Substitutions in a minibinder against a Fusarium EthD domain protein

Let us begin with the surface our binder covers: several strands, with the loops around them, on an EthD domain-containing protein from Fusarium oxysporum Fo47. Hydrophobic and charged side chains share this face, and across it lies a helical minibinder of 70 residues.

Here is the target: MLSNSEFKLTKWRLKILYPSEAEFDYEYYTTKHMPMFEQAAGTVLLNWNVVKLVGDNVPFQIQTTFTFSSSEGFDAIMAGPWGEKLFADIKNFSSMDPLIMKHGERLEKKDIALEY

And here is the starting binder: MNNKKLLKKLKLSKKDLEILVKDYIDGAIGGFPEEDIIEAIALAFKVDYDLDDEIAEQIKEVAREVFKKL

This is the structural model for those sequences.
Amino acid sequence: MLSNSEFKLTKWRLKILYPSEAEFDYEYYTTKHMPMFEQAAGTVLLNWNVVKLVGDNVPFQIQTTFTFSSSEGFDAIMAGPWGEKLFADIKNFSSMDPLIMKHGERLEKKDIALEY
Amino acid sequence: MNNKKLLKKLKLSKKDLEILVKDYIDGAIGGFPEEDIIEAIALAFKVDYDLDDEIAEQIKEVAREVFKKL
Repeated sequence: MLSNSEFKLTKWRLKILYPSEAEFDYEYYTTKHMPMFEQAAGTVLLNWNVVKLVGDNVPFQIQTTFTFSSSEGFDAIMAGPWGEKLFADIKNFSSMDPLIMKHGERLEKKDIALEY
Repeated sequence: MNNKKLLKKLKLSKKDLEILVKDYIDGAIGGFPEEDIIEAIALAFKVDYDLDDEIAEQIKEVAREVFKKL
């Protein structure tokens, strides 16, 4: 990847999507699992949100977005002492594994003019 | 497919959009089929860029084009 592209990725996000077909315990997820993830992540996690997805023929029912301060944020959490616990906890709220999607976020090209 | 509205809404060139979509594809983990990854990308763009359903559907066509080039 060339360093001189017209845009620059400045944030790192993780999307976690749980299939529509999964038996999913939303109360456990939001009250037990997500606090555990927050504790594991500490300050490297900038924010998160959960969206319940509705509509016919949508293959996912839950999309969680995590925003990290670096590209290595999620991998570091999973490699540390919390990783096994977080993966093992999935069976307590979802009958199916999620799709995991890591990505950067494009910085908008609009330059800020400086005046003197 | 006509994605002029999509590009205008995102304020991106077609080339820049394909680069961004490829970043999403490269980050997908697990043994999910290509079509599920395409759906996930469209949902991600819909939420991240506040797209209506018609425009979010156009993301799927862009993602299919990017997959063909891999």

All the structures and outcomes we discuss are computed, so treat them as plausible predictions that no measurement has checked.

At the outset, the binder's second helix and the following loop run along target residues I100 to G104. Its third helix covers the target's L17, L53 and F60. We make each mutant from the working design, meaning the best binder so far.

When A40->K is introduced into the starting design, predicted binding is greatly weakened. The alanine, in the third helix, rests against the target's L17 and F60, and with lysine the binder has no reliable placement. A long, charged side chain probably cannot fit this hydrophobic spot.

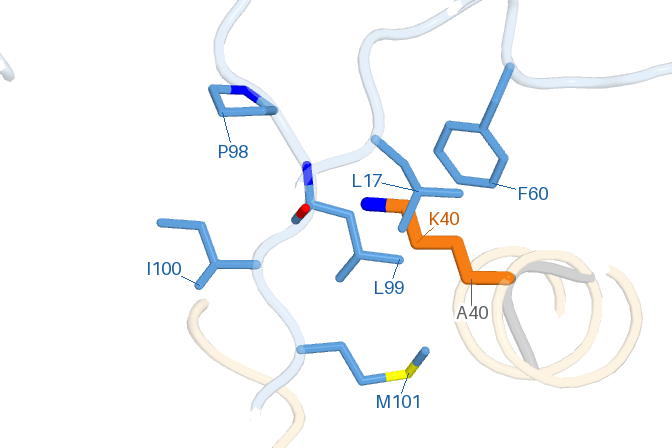
A40->K laid onto the earlier pose, with the old side chain gray, the new one orange, and target residues including L17, F60 and M101 blue. These views use one predicted model apiece and draw its polar contacts as dashes; the description keeps to bonds found in a majority of the models.

It is L20->Y that we assess next, and its predicted binding is stronger than the working design's. The leucine, in the second helix, only grazes the target's F7, L9 and G104. Tyrosine has no consistent contact of its own, but binder D23 gains a salt bridge to target R106, so the benefit may be indirect. We carry Y20 forward.

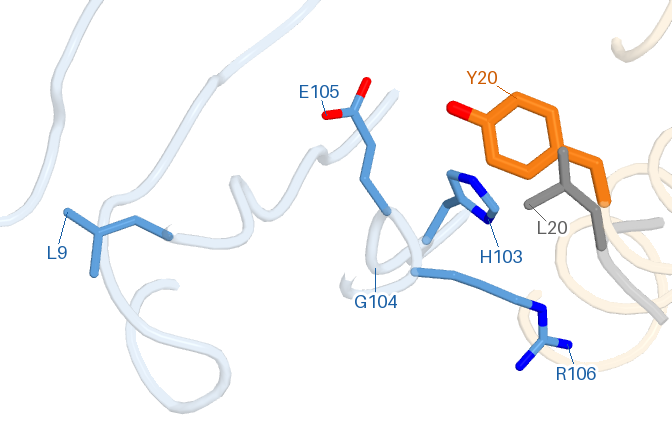
L20->Y beside target residues L9, G104 and R106.

For K15->E, the prediction is essentially no change. The binder's lysine, in the second helix, brushes target E115, and glutamate finds no lasting partner. The position seems too peripheral for its charge to matter, and we keep lysine.

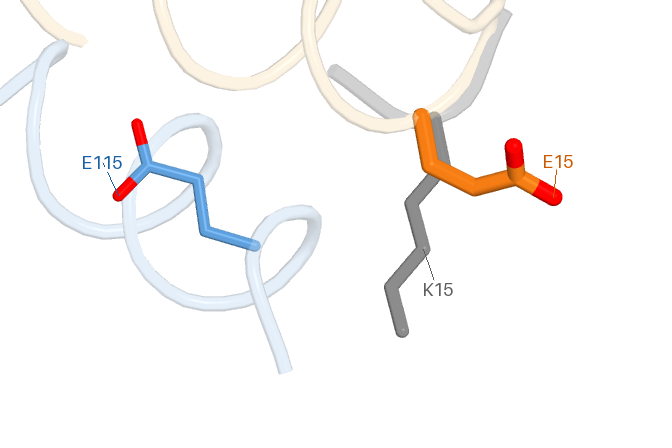
K15->E on the binder, with target E115.

When we introduce L43->Y, modelled binding stays about the same. This third-helix leucine lies against the target's L53 and F60. Tyrosine keeps L53, exchanges F60 for V58 and hydrogen bonds to the backbone of target V54. Binder Y20 and D36 also pick up target R106 and P59, respectively. Extra contacts need not add up to a gain, and the substitution is set aside.

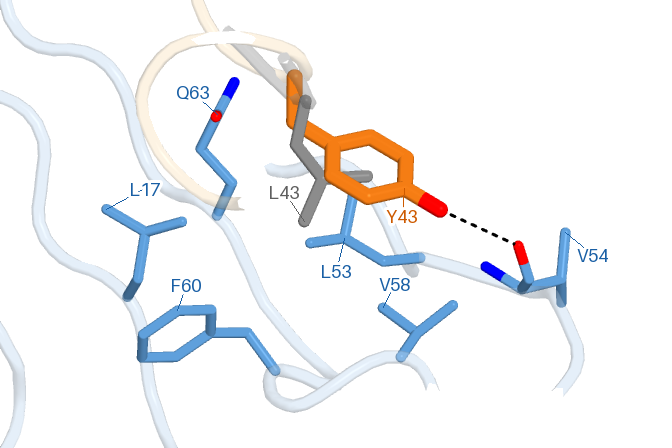
L43->Y among target residues L53, V54, V58 and F60.

The mutant assessed now is Y24->M, and its predicted binding is on par with the working design's. From the second helix, both side chains cover the target's M101 and H103, so a flexible hydrophobic chain can apparently stand in for the ring. We continue with tyrosine.

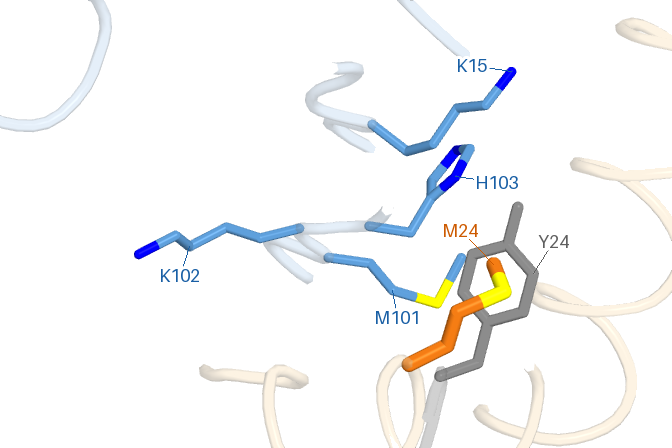
Y24->M facing target residues M101 and H103.

For D23->T, we have a predicted step backward. The second-helix aspartate forms a salt bridge with target R106, whereas threonine just skims the target's K102 and H103. New contacts appear elsewhere, including a hydrogen bond from binder Y24 to target H103, but they seem not to repay the lost charge pair. Aspartate stays.

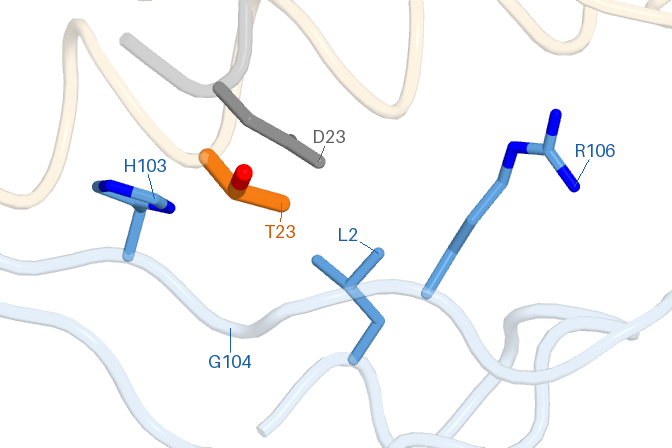
D23->T near target residues H103, G104 and R106.

When F32->L goes into the working design, computed binding falls sharply. From the loop between the second and third helices, phenylalanine reaches the target's P19, F60, P98 and L99. With leucine, no convincing complex emerges. Hydrophobicity alone appears insufficient, and the broad, flat ring may be needed to span this patch. We retain it.

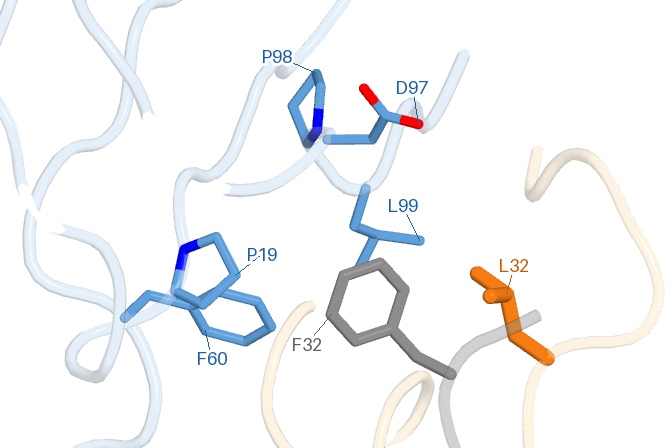
F32->L with target residues P19, F60, P98 and L99.

It is Y24->F that comes under assessment here, and its predicted binding is stronger. Removing the hydroxyl preserves packing against the target's M101 and H103 and adds target K15, whose long hydrocarbon stem can suit a nonpolar ring. Farther off, in the binder's first helix, K9 gains backbone hydrogen bonding with target A113, and L10 meets target L107. Both local and distant changes may contribute. F24 joins the working design.

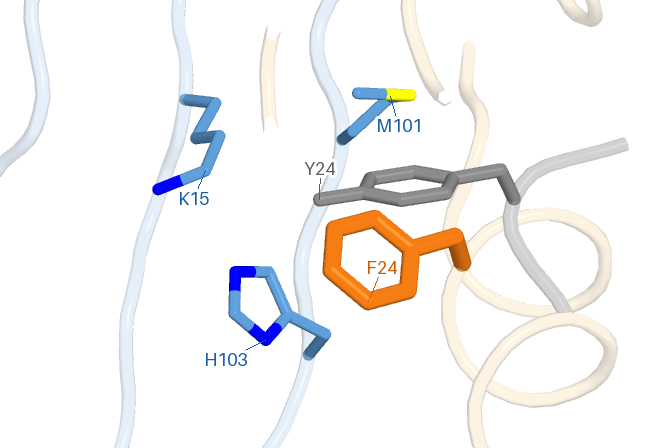
Y24->F against target residues K15, M101 and H103.

With L12->K, the prediction is a large regression. This leucine, in the loop after the first helix, makes only glancing contact with the target's F7 and L107, and lysine makes none that persists. However, binder K9 and L10 lose their hold on target A113 and L107. The leucine, which we keep, may position its neighbours, so a residue can matter while hardly touching the target.

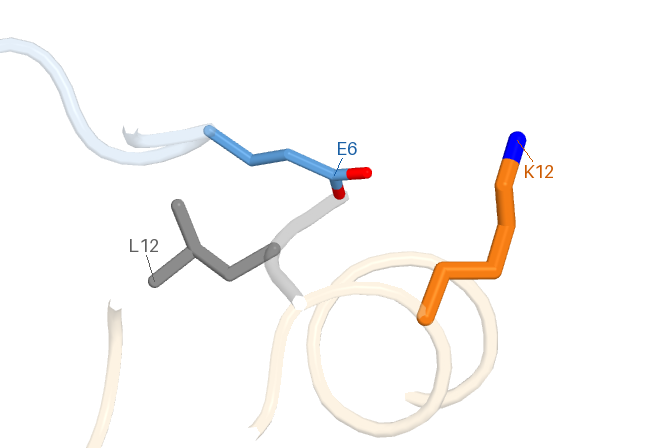
L12->K, with the old binder laid onto the new pose, near target E6.

When L43->I is introduced, predicted binding improves. Leucine at this stage contacts the target's L53 and V58, while isoleucine contacts L53 and L17. Branching closer to the backbone plausibly directs the same hydrophobic bulk toward the strand bearing L17, a contact tyrosine does not make either. We adopt I43.

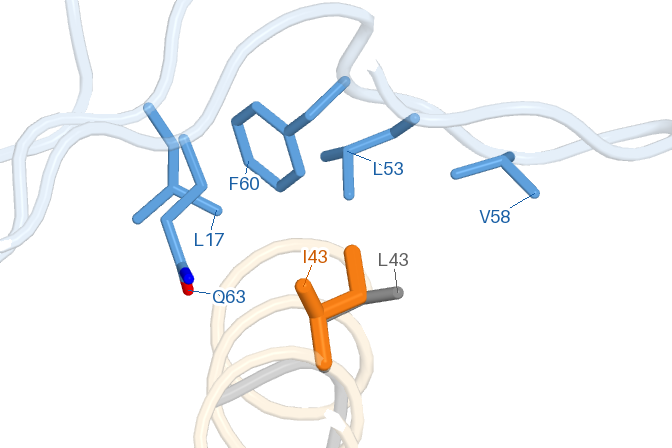
L43->I among target residues L17, L53 and V58.

Now we assess the reversion Y20->L, and its modelled binding is weaker. In the current complex, tyrosine lies along the target's R106 and L107 and hydrogen bonds to the R106 backbone. Leucine settles against target F7 instead, the binder shifts, and its K9 lets go of target A113, although some contacts form elsewhere. Tyrosine's reach and hydrogen bonding likely help set the binder's position, and it stays.

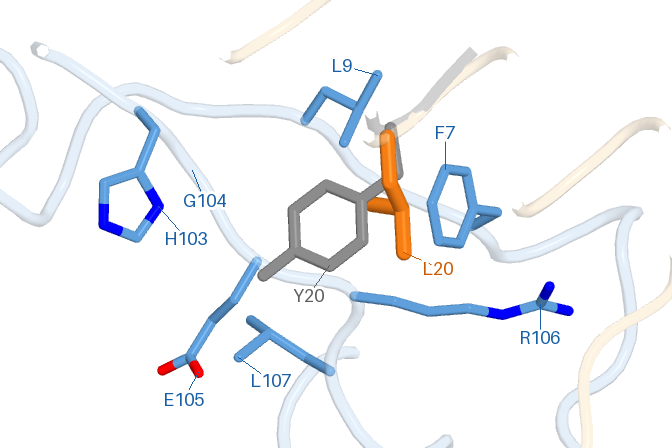
Y20->L with target residues F7, R106 and L107.

For Y49->W, the computed result is a setback. This tyrosine, at the end of the third helix, nestles against the target's L107, K109 and I112 and hydrogen bonds to the L107 backbone. Tryptophan sustains none of this, and binder K9 again loses target A113. The larger ring lacks the hydroxyl and probably fits poorly, so we keep tyrosine.

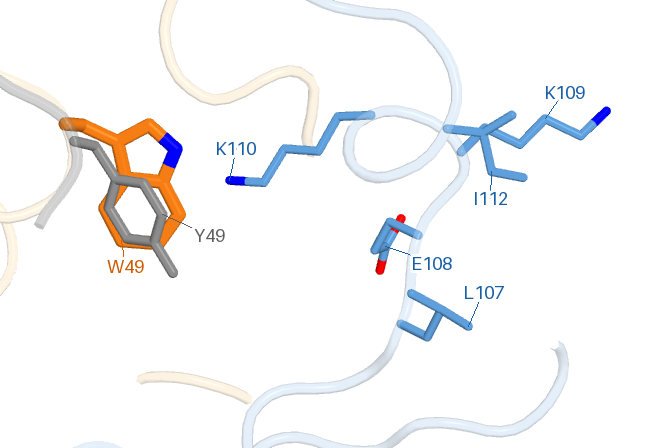
Y49->W beside target residues L107, K109 and I112.

When we make A40->S, binding is predicted to weaken. Serine retains alanine's contacts with the target's L17, F60 and M101 and even adds L99. Meanwhile, binder F24 loses target K15, and binder F32 loses target F60. Burying a hydroxyl among hydrophobic groups is presumably costly and may disturb nearby packing. Alanine remains.

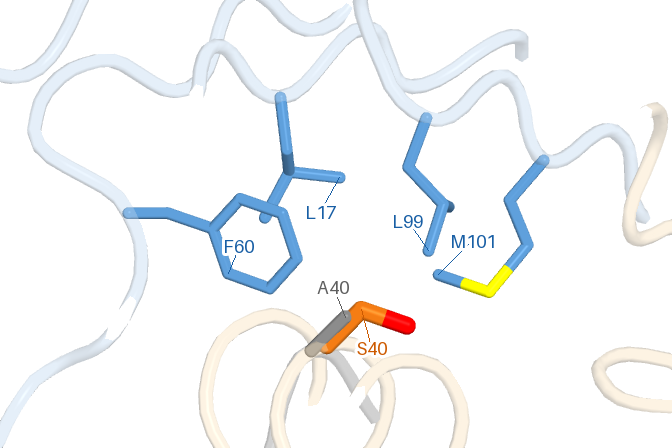
A40->S among target residues L17, F60, L99 and M101.

It is D50->E that we consider next, and its expected binding roughly matches the working design's. In the loop after the third helix, aspartate scarcely reaches target K109, while the longer glutamate forms a salt bridge with it. Losses elsewhere, including the hydrogen bond from binder Y20 to target R106, may offset that gain. We stay with aspartate.

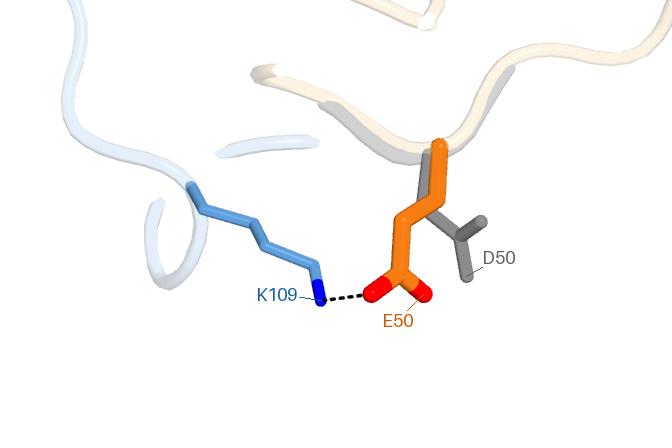
D50->E next to target K109.

For the reversion F24->Y, we find a predicted decline. The ring still covers the target's M101 and H103 but loses K15, and binder D23 loses its packing against target R106. This agrees with the earlier comparison and suggests that the hydroxyl is unhelpful here. We keep phenylalanine.

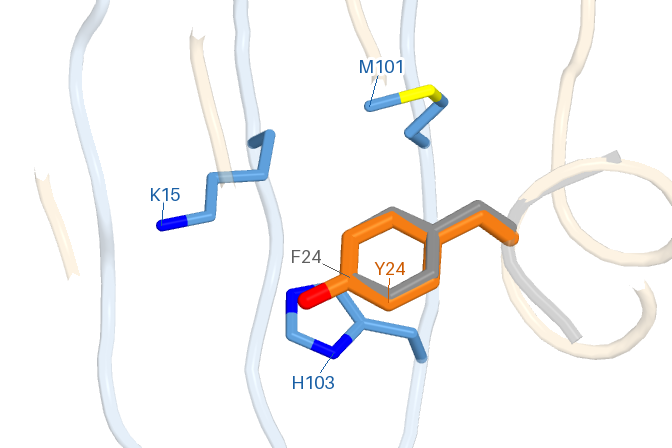
F24->Y facing target residues K15, M101 and H103.

When I19->K is introduced, predicted binding is left essentially unchanged. The second-helix isoleucine touches target F7, whereas lysine lies against target R106, bringing like charges together. Binder Y20 also loses its hydrogen bond, and binder F24 its contact with target K15. The contacts do not explain why this is tolerated. Isoleucine stays.

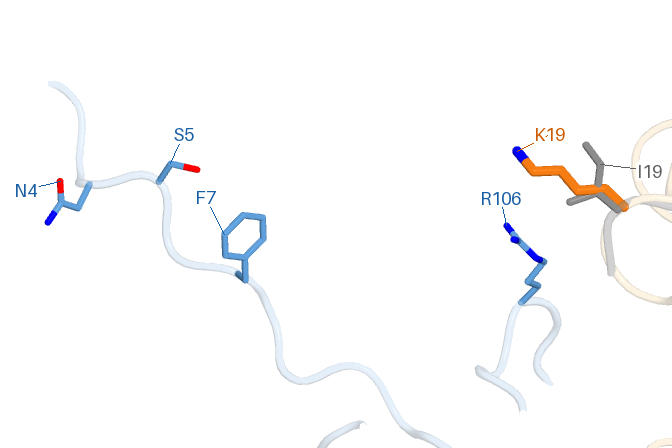
I19->K near target residues F7 and R106.

We turn to A40->D, whose predicted binding is far weaker than the working design's. Alanine fits against the target's L17, F60 and M101, but with aspartate the binder cannot be placed with confidence. Taken with lysine and serine, this suggests a tight, nonpolar site that disfavors a hydroxyl and rejects either charge.

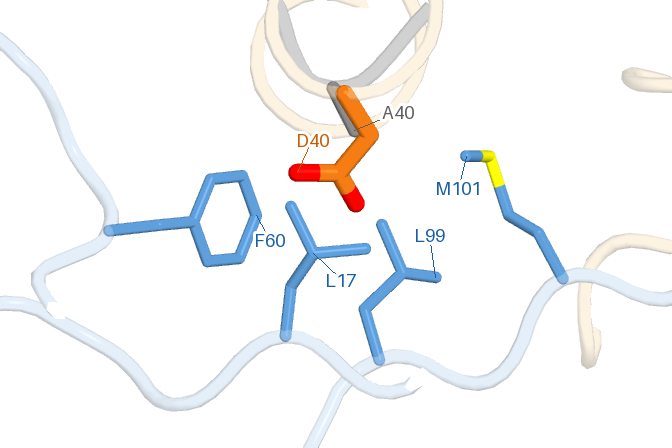
A40->D laid onto the earlier pose, with target residues L17, F60, L99 and M101.

The best design overall therefore carries L20->Y, Y24->F and L43->I. Its predicted binding is far better than the starting binder's, and its interface is modelled with confidence.

Here is its sequence: MNNKKLLKKLKLSKKDLEIYVKDFIDGAIGGFPEEDIIEAIAIAFKVDYDLDDEIAEQIKEVAREVFKKL

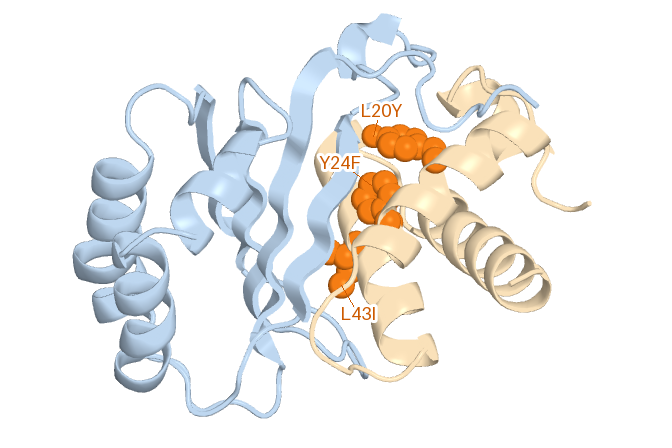
The whole final complex, with the target pale blue, the binder pale orange, and side chains that differ from the start as orange spheres.

So what does this target want? The predictions favor a closely fitted hydrophobic centre: a small alanine at binder position 40 against target L17, F60 and M101, and phenylalanine at 32 across the patch around target P19 and P98. Positions 24 and 43 are more forgiving, with phenylalanine and isoleucine the best of those tried. Around that centre, they favor tyrosines at 20 and 49 that hydrogen bond to the target's backbone, aspartate at 23 opposite target R106, and leucine at 12, probably as a support.

The model also shows backbone hydrogen bonds from binder G27 and I29 to target K102 and I100, and salt bridges from binder D48 to target R13 and K15, though no mutant tests them. Binder positions 15, 19 and 50 accept the substitutions tried without benefit. What the predictions advise against is polarity or charge at 40, lysine at 12, losing the acid at 23, replacing the rings at 20 or 32 with leucine, and enlarging the ring at 49.